Nanobody mutations at the surface of a Streptomyces CopG domain protein

A helix-borne phenylalanine, with two glutamates close by, marks the site considered here on a ribbon-helix-helix CopG domain-containing protein from Streptomyces. The binder is a nanobody (VHH). Nothing is measured in a laboratory: structures are predicted, and each effect is judged by how the modelled interface scores.

Target sequence: MTAEFHMKLDEGMLGYFREIADEMAGRFGISRAEAVARVSERYGGTEISPYPDLMCHELPEFWAYGLYYYPDDAGRLPTGDADAGVDLARLRIRPRPPEDSPVWTLRGDLRGGGEA

Starting nanobody: QVQLVESGGALVQPGGSLRLSCAASGFTVSSYYMRWYRQAPGKEREWVATISGVSGRTAYEDSVKGRFTISRDDARNTVYLQMNSLKPEDTAVYYCAKTSKADEFGDPSYSWGQGTQVTVSS

Structure prediction before any mutation:
Amino acid sequence: MTAEFHMKLDEGMLGYFREIADEMAGRFGISRAEAVARVSERYGGTEISPYPDLMCHELPEFWAYGLYYYPDDAGRLPTGDADAGVDLARLRIRPRPPEDSPVWTLRGDLRGGGEA
Amino acid sequence: QVQLVESGGALVQPGGSLRLSCAASGFTVSSYYMRWYRQAPGKEREWVATISGVSGRTAYEDSVKGRFTISRDDARNTVYLQMNSLKPEDTAVYYCAKTSKADEFGDPSYSWGQGTQVTVSS
């Protein structure tokens, strides 16, 4: 797979998903390669509408939290600027995509991390 | 207990203005993304506007951009929708929404208010 993400995206939605990946990398301390892989694992094969898709109802960090964490027992996730009542230490982190999954499309981040 | 109470809906002529209010209790509006949706008879509920938590960033559906403004008053724990240059196609029940629960994939569900009717008719 040579595309950055596993969804067909116009220029606007490509930028939006890149923002989601950037939020994940910055907030959760994962590589951008992993963030992109997690996005493609969730949305691969999904038809994404031309910019602005329904996802654009939310700011990118909203999706970043749901792509990284499972919700708590009450269905809550951290959802932006402030997070009432959610204890990040108690949230379960979604499994990292398997290393052999085709969702790992960013060679530079992945290879750079492996070549230290 | 979470409650959302919309008000301010009315019958207005095309070109008119209304301000809708969403009074919230049981949570702090500035801690959450707050949204307006609308539903015309026989149609799916559709998104209108979003305001983010503390930073107050906003987004709008294209057909209302430049005419509608979402805002909030943190001291009154209230979200507003200022609607200007109203058109017959804006006729709908308007709902305020807060994220209440996410499914196992992180997709949100919302807590809704009762709605307030806006009718734009000559």

Numbering is sequential along each chain and follows no antibody scheme. In the starting model, CDR1 and CDR2 meet target Glu58, Glu61 and Asp81, while CDR3 reaches target Arg42, Phe62 and Leu77. Each round mutates the running best and is compared with it.

Round 1 changes serine 31 to isoleucine in CDR1 and tyrosine 110 to arginine in CDR3. The serine grazes target Ala82 and Ala84, and the tyrosine hydrogen bonds to target Glu58. The variant ranks worse. It cannot be placed reliably on the target, so no contacts are available to explain the result.

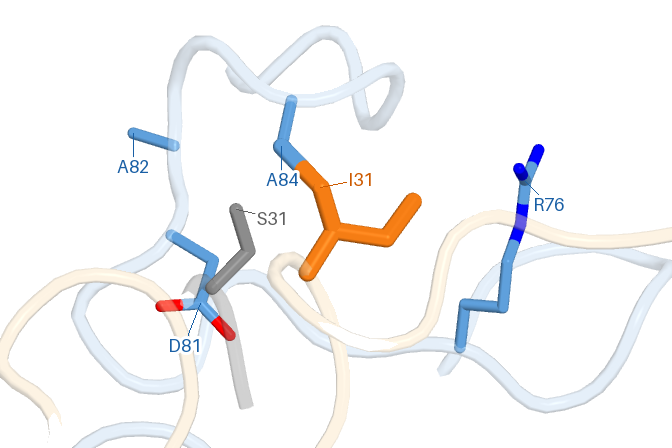
Serine 31 to isoleucine near target Ala82 and Ala84, with the old side chain gray, the new one orange and target residues blue. Each close-up shows one of several predicted models, with close polar atoms joined by dashes; a bond that most other predictions lack is treated as absent in the text.

Round 2 changes alanine 102 to arginine and phenylalanine 105 to tyrosine, both in CDR3. The alanine rests on target Leu77 and shares a backbone hydrogen bond with Gly75; the phenylalanine lies against target Arg42. Computed binding goes up sharply, and this becomes the running best. Binder Arg102 keeps the alanine's contacts, lies along target Phe62 and hydrogen bonds to its backbone. Binder Tyr105 stays on target Arg42, while binder Tyr33 trades target Gly80 for Phe62. The arginine's reach plausibly supplies the gain, though neither mutation is tested alone.

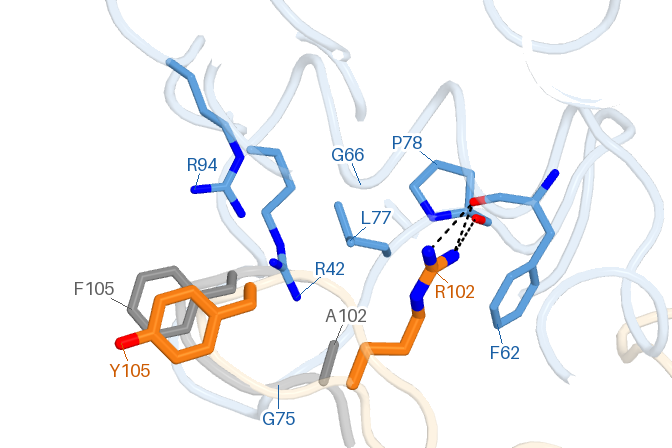
Alanine 102 to arginine and phenylalanine 105 to tyrosine, with target Arg42, Phe62, Gly75 and Leu77.

Round 3 changes arginine 35 to tyrosine in CDR1 and proline 108 to valine in CDR3. The arginine forms a salt bridge with target Glu58, and the proline sits against target Phe62 and Trp63. The predicted effect is negative. The tyrosine contacts Glu58 and hydrogen bonds to it, while the valine keeps only Phe62. Losing the proline's rigidity or its Trp63 contact may be the cost, although the salt bridge is gone too.

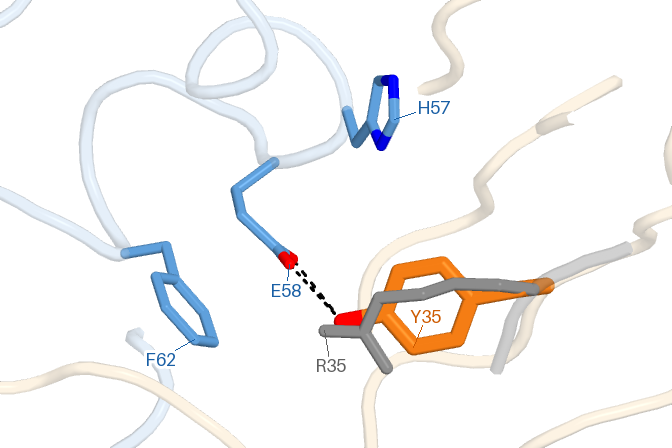
Arginine 35 to tyrosine, with target His57, Glu58 and Phe62.

Round 4 changes arginine 57 to leucine in CDR2 and tyrosine 110 to phenylalanine. The arginine pairs with target Glu61, near the like-charged target Arg27, and the tyrosine hydrogen bonds to target Glu58. This design is inferior by the score. The leucine settles on target Leu59, and the phenylalanine, lacking a hydroxyl, only brushes Glu58. Nonpolar contact seemingly fails to replace two polar links to glutamates.

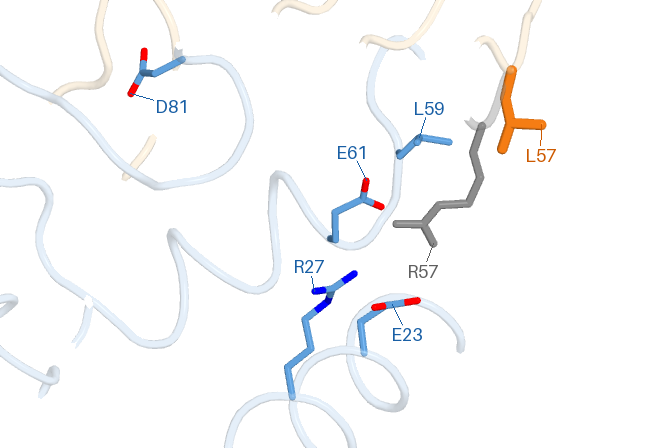
Arginine 57 to leucine, with target Arg27, Leu59 and Glu61.

Round 5 changes serine 31 to threonine and arginine 35 to alanine. The serine skims target Thr79, Asp83 and Ala84, while the arginine pairs with target Glu58. Computed binding goes down steeply, and no dependable pose emerges. One likely cause is that alanine offers the glutamate no polar partner.

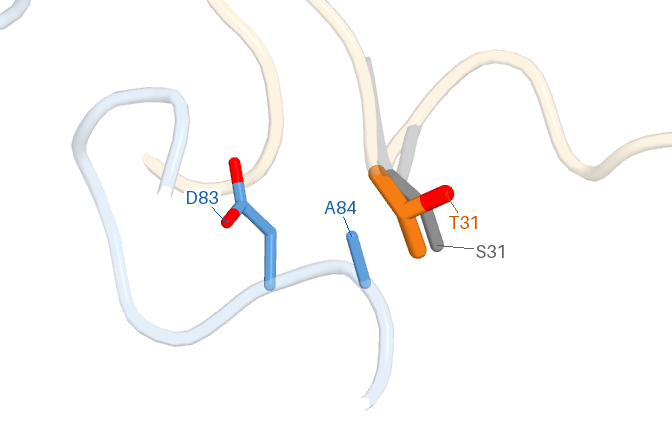
Serine 31 to threonine, laid onto the earlier design's pose, with target Asp83 and Ala84.

Round 6 changes arginine 35 to tyrosine and, in CDR2, threonine 58 to isoleucine. The arginine holds its salt bridge to target Glu58, and the threonine just reaches target Leu59. The variant ranks better, and both mutations are carried forward. Binder Tyr35 again lies against Glu58 and hydrogen bonds to it. The isoleucine remains marginal, but binder Arg57 now rests on target Leu59. Credit cannot be divided, though the result suggests that the valine was the liability in round 3.

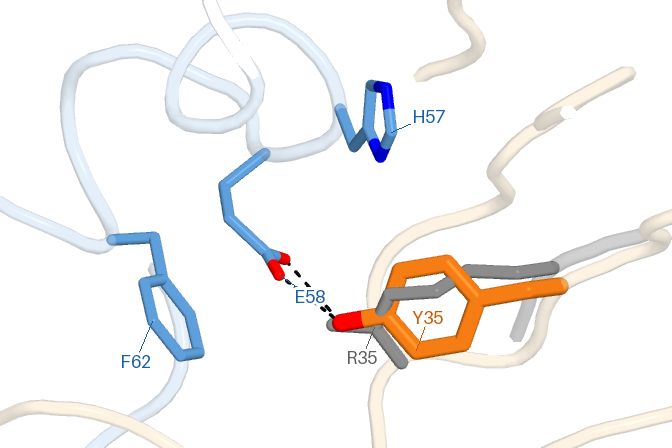
Arginine 35 to tyrosine, beside target His57, Glu58 and Phe62.

Round 7 changes tyrosine 35 to histidine and, in CDR3, aspartate 103 to alanine. The tyrosine engages target Glu58, whereas the aspartate hardly meets target Pro71. The predicted effect is strongly negative, and the binder's placement becomes uncertain. Histidine may be too short to serve the glutamate, or the aspartate may matter in a way its contacts do not show.

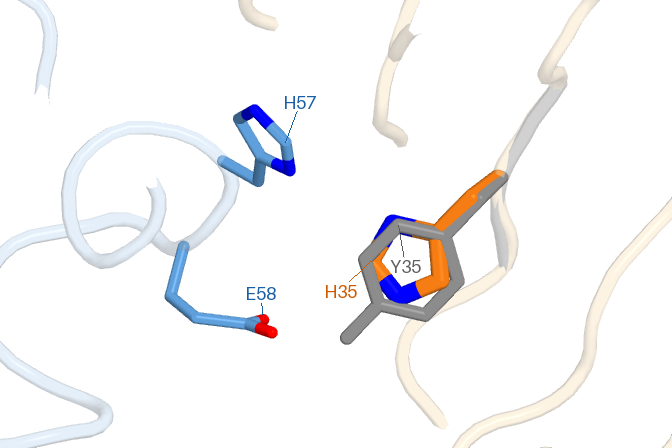
Tyrosine 35 to histidine, laid onto the earlier design's pose, with target His57 and Glu58.

Round 8 changes lysine 101 to methionine and aspartate 103 to phenylalanine in CDR3. Both have only glancing contacts, the lysine with target Ala74 and Gly75 and the aspartate with target Pro71. The design ranks far worse and yields no trustworthy complex. Such slight contacts do not explain this; perhaps the loop needs polar residues facing the solvent.

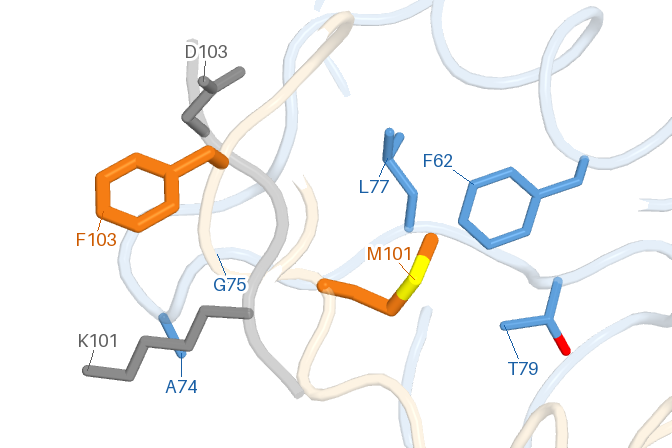
Lysine 101 to methionine and aspartate 103 to phenylalanine, laid onto the earlier design's pose, with target Ala74, Gly75 and Leu77.

Round 9 changes tyrosine 33 to tryptophan in CDR1 and lysine 101 to arginine. The tyrosine nestles among target Glu58, Leu59, Phe62 and Thr79, hydrogen bonding to the Thr79 backbone; the lysine grazes target Ala74 and Gly75. By the score, the variant is far inferior. Yet the tryptophan keeps those contacts, the arginine bonds to the Ala74 backbone, and binder Tyr110 gains a hydrogen bond to target His57. Binder Tyr105 does leave target Arg42, but the contacts account poorly for so large a drop.

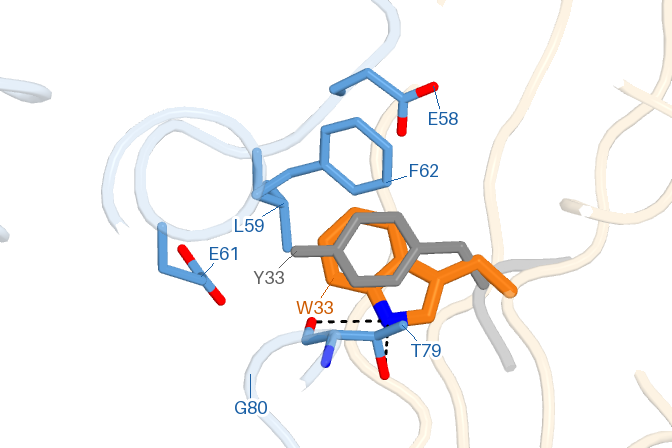
Tyrosine 33 to tryptophan, with target Glu58, Leu59, Phe62 and Thr79.

Round 10 changes arginine 57 to tyrosine and arginine 102 to lysine. The first arginine rests on target Leu59 and forms salt bridges with Glu61 and Asp81; the second engages target Phe62, Gly75 and Leu77. Computed binding goes down markedly, with no reliable pose. Tyrosine cannot form salt bridges and lysine lacks arginine's flat guanidinium group, so either mutation could be responsible.

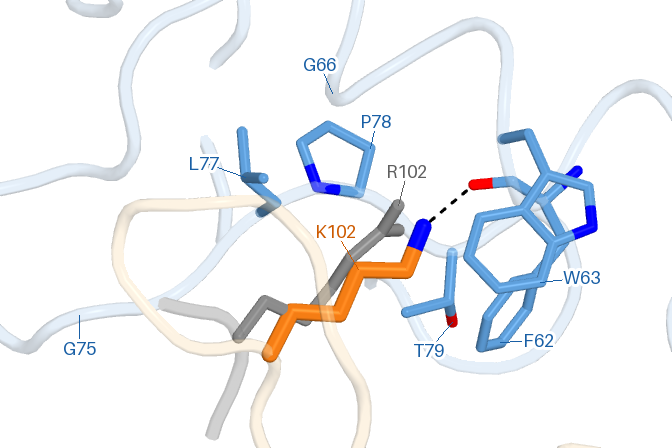
Arginine 102 to lysine, with target Phe62, Gly75 and Leu77.

Round 11 changes tyrosine 33 to methionine and aspartate 103 to phenylalanine. The tyrosine sits among target Glu58, Leu59, Phe62 and Thr79, and the aspartate brushes target Pro71. This pair ranks much worse, leaving the arrangement of the complex unresolved. Loss of the tyrosine's ring and hydroxyl may contribute, but the same phenylalanine also accompanies the drop in round 8.

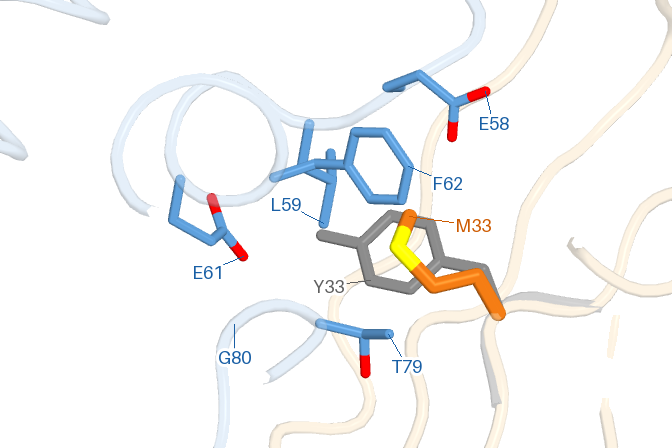
Tyrosine 33 to methionine, laid onto the earlier design's pose, with target Leu59, Phe62 and Thr79.

Round 12 changes tyrosine 33 to tryptophan and, in CDR2, alanine 59 to valine. The tyrosine bonds to the backbone of target Thr79 from its usual niche, and the alanine scarcely reaches target Leu59. A large negative effect is predicted. The tryptophan keeps the same neighbors but bonds to the Thr79 side chain, and the valine lies against Leu59. Binder Tyr35 and Tyr110 gain contacts with target His57, as does binder Ser52 with target Asp81. These additions leave the drop unexplained.

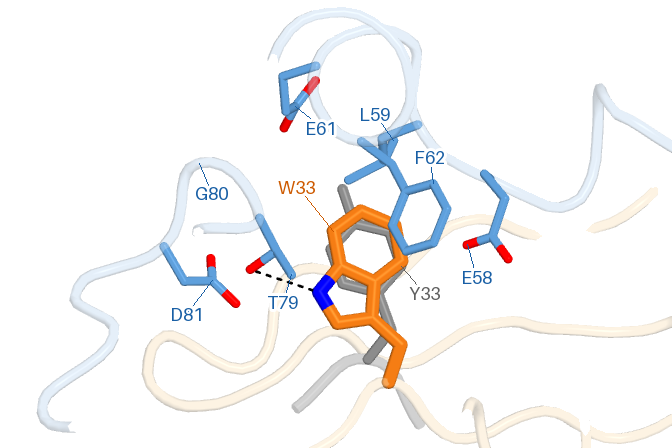
Tyrosine 33 to tryptophan, with target Leu59, Phe62, Thr79 and Asp81.

Round 13 changes serine 31 to asparagine and, in CDR2, serine 55 to threonine. The first serine grazes target Thr79; the second hydrogen bonds to target Asp81 through both backbone and side chain. Computed binding is essentially unchanged, and the running best stays. The asparagine skims target Asp83 and Ala84, the threonine makes no lasting contact, and binder Tyr33 loses its bond to the Thr79 backbone. The lost hydrogen bonds therefore appear dispensable here.

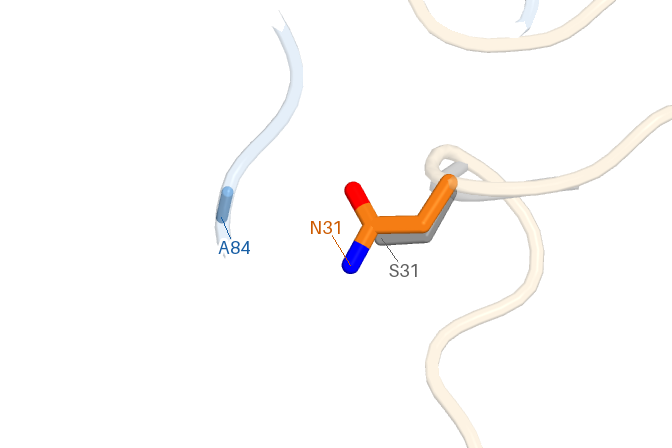
Serine 31 to asparagine, with target Ala84.

Round 14 changes tyrosine 33 to tryptophan and tyrosine 35 to arginine. Both tyrosines contact target Glu58, and the first also meets Leu59, Phe62 and Thr79. The result is much inferior by the score. The arginine restores the Glu58 salt bridge, the tryptophan exchanges Glu58 for target Glu61 and Gly80, and binder Tyr37 loses its hydrogen bond to target His57. Tryptophan has now fared badly with three different partners, suggesting that its bulk disturbs the fit.

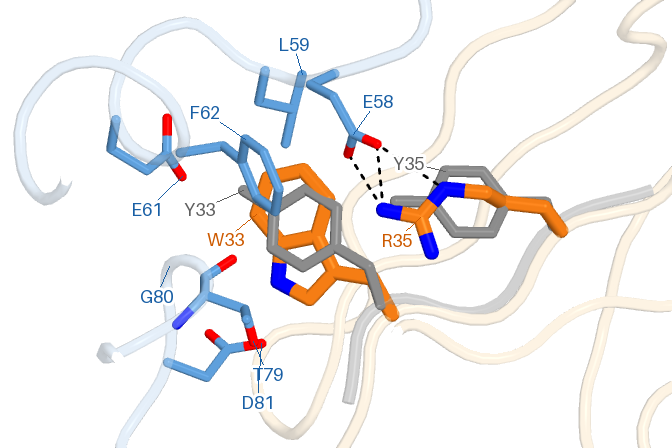
Tyrosine 33 to tryptophan and tyrosine 35 to arginine, with target Glu58, Glu61, Phe62 and Thr79.

Round 15 changes arginine 57 to tyrosine and, in CDR3, glutamate 104 to aspartate. The arginine pairs with target Glu61 and Asp81, and the glutamate's backbone bonds to target Arg94. Computed binding goes down a long way. The aspartate preserves that bond, while the tyrosine rests on target Leu59 and bonds to the backbone of target Cys56. The missing salt bridges are the likelier cause, consistent with rounds 4 and 10.

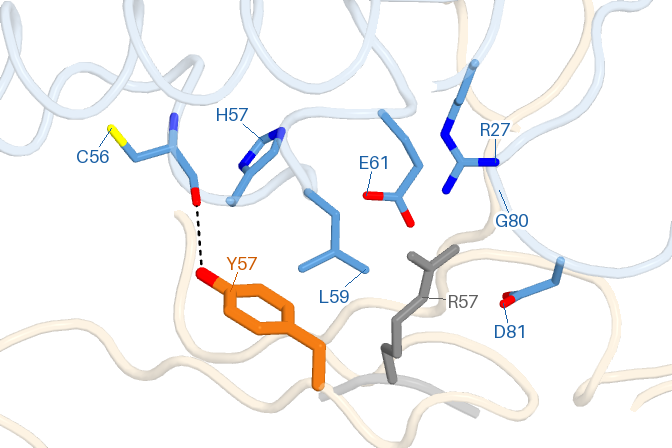
Arginine 57 to tyrosine, with target Cys56, Leu59, Glu61 and Asp81.

Round 16 changes serine 31 to arginine and, in CDR3, glycine 106 to tyrosine. The serine brushes target Thr79, and the glycine lies just within reach of target Phe62, Trp63, Gly66, Leu77 and Arg94. The variant ranks far worse and has no credible placement. A glycine so closely surrounded probably leaves no room for a ring, though the arginine may also contribute.

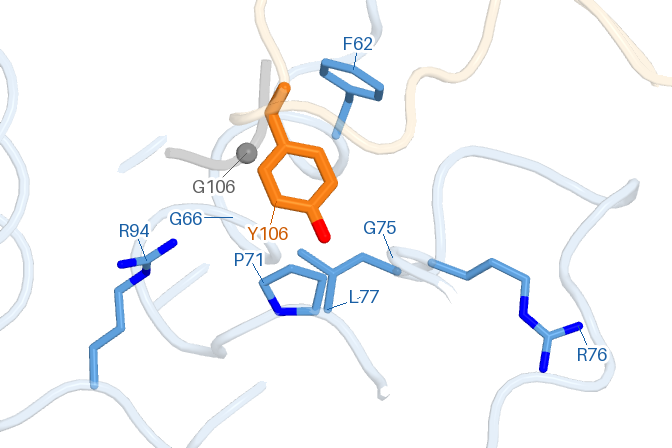
Glycine 106 to tyrosine, with target Phe62, Gly66, Leu77 and Arg94.

The overall best is the round 6 design, carrying arginine 35 to tyrosine, threonine 58 to isoleucine, alanine 102 to arginine and phenylalanine 105 to tyrosine. It ranks far better than the start, and its interface is predicted with moderate confidence.

Final nanobody: QVQLVESGGALVQPGGSLRLSCAASGFTVSSYYMYWYRQAPGKEREWVATISGVSGRIAYEDSVKGRFTISRDDARNTVYLQMNSLKPEDTAVYYCAKTSKRDEYGDPSYSWGQGTQVTVSS

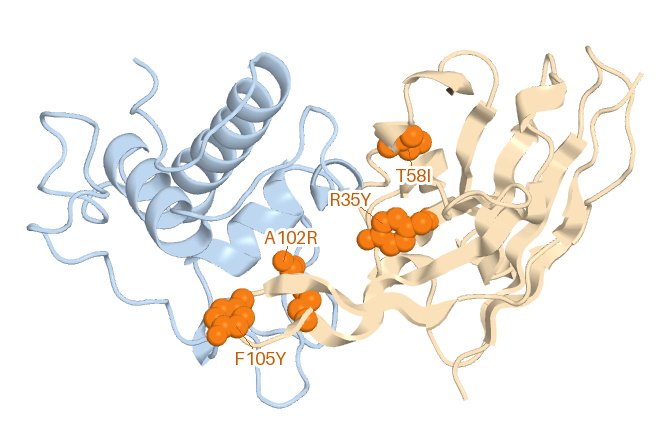
The whole final complex, with the target pale blue, the binder pale orange and side chains that differ from the start as orange spheres.

Because the mutations come in pairs, preferences at single positions remain inferences. The predictions favor a binder that surrounds target Phe62 with a tyrosine at 33, an arginine at 102 that also reaches the target backbone, and a proline at 108. They also favor polar partners for the target's acidic residues: hydrogen-bonding tyrosines at 35 and 110 for Glu58, and a positively charged arginine at 57 for Glu61 and Asp81. In the best model, binder Tyr37, Trp47 and Thr50 hold target His57, while binder Tyr105 and Asp107 meet target Arg42.

The predictions disfavor designs with tryptophan or methionine at binder position 33, alanine or histidine at 35, an uncharged residue at 57, a hydrophobic residue at 103 or bulk at 106. On this surface they favor matching size and charge over simply adding contacts.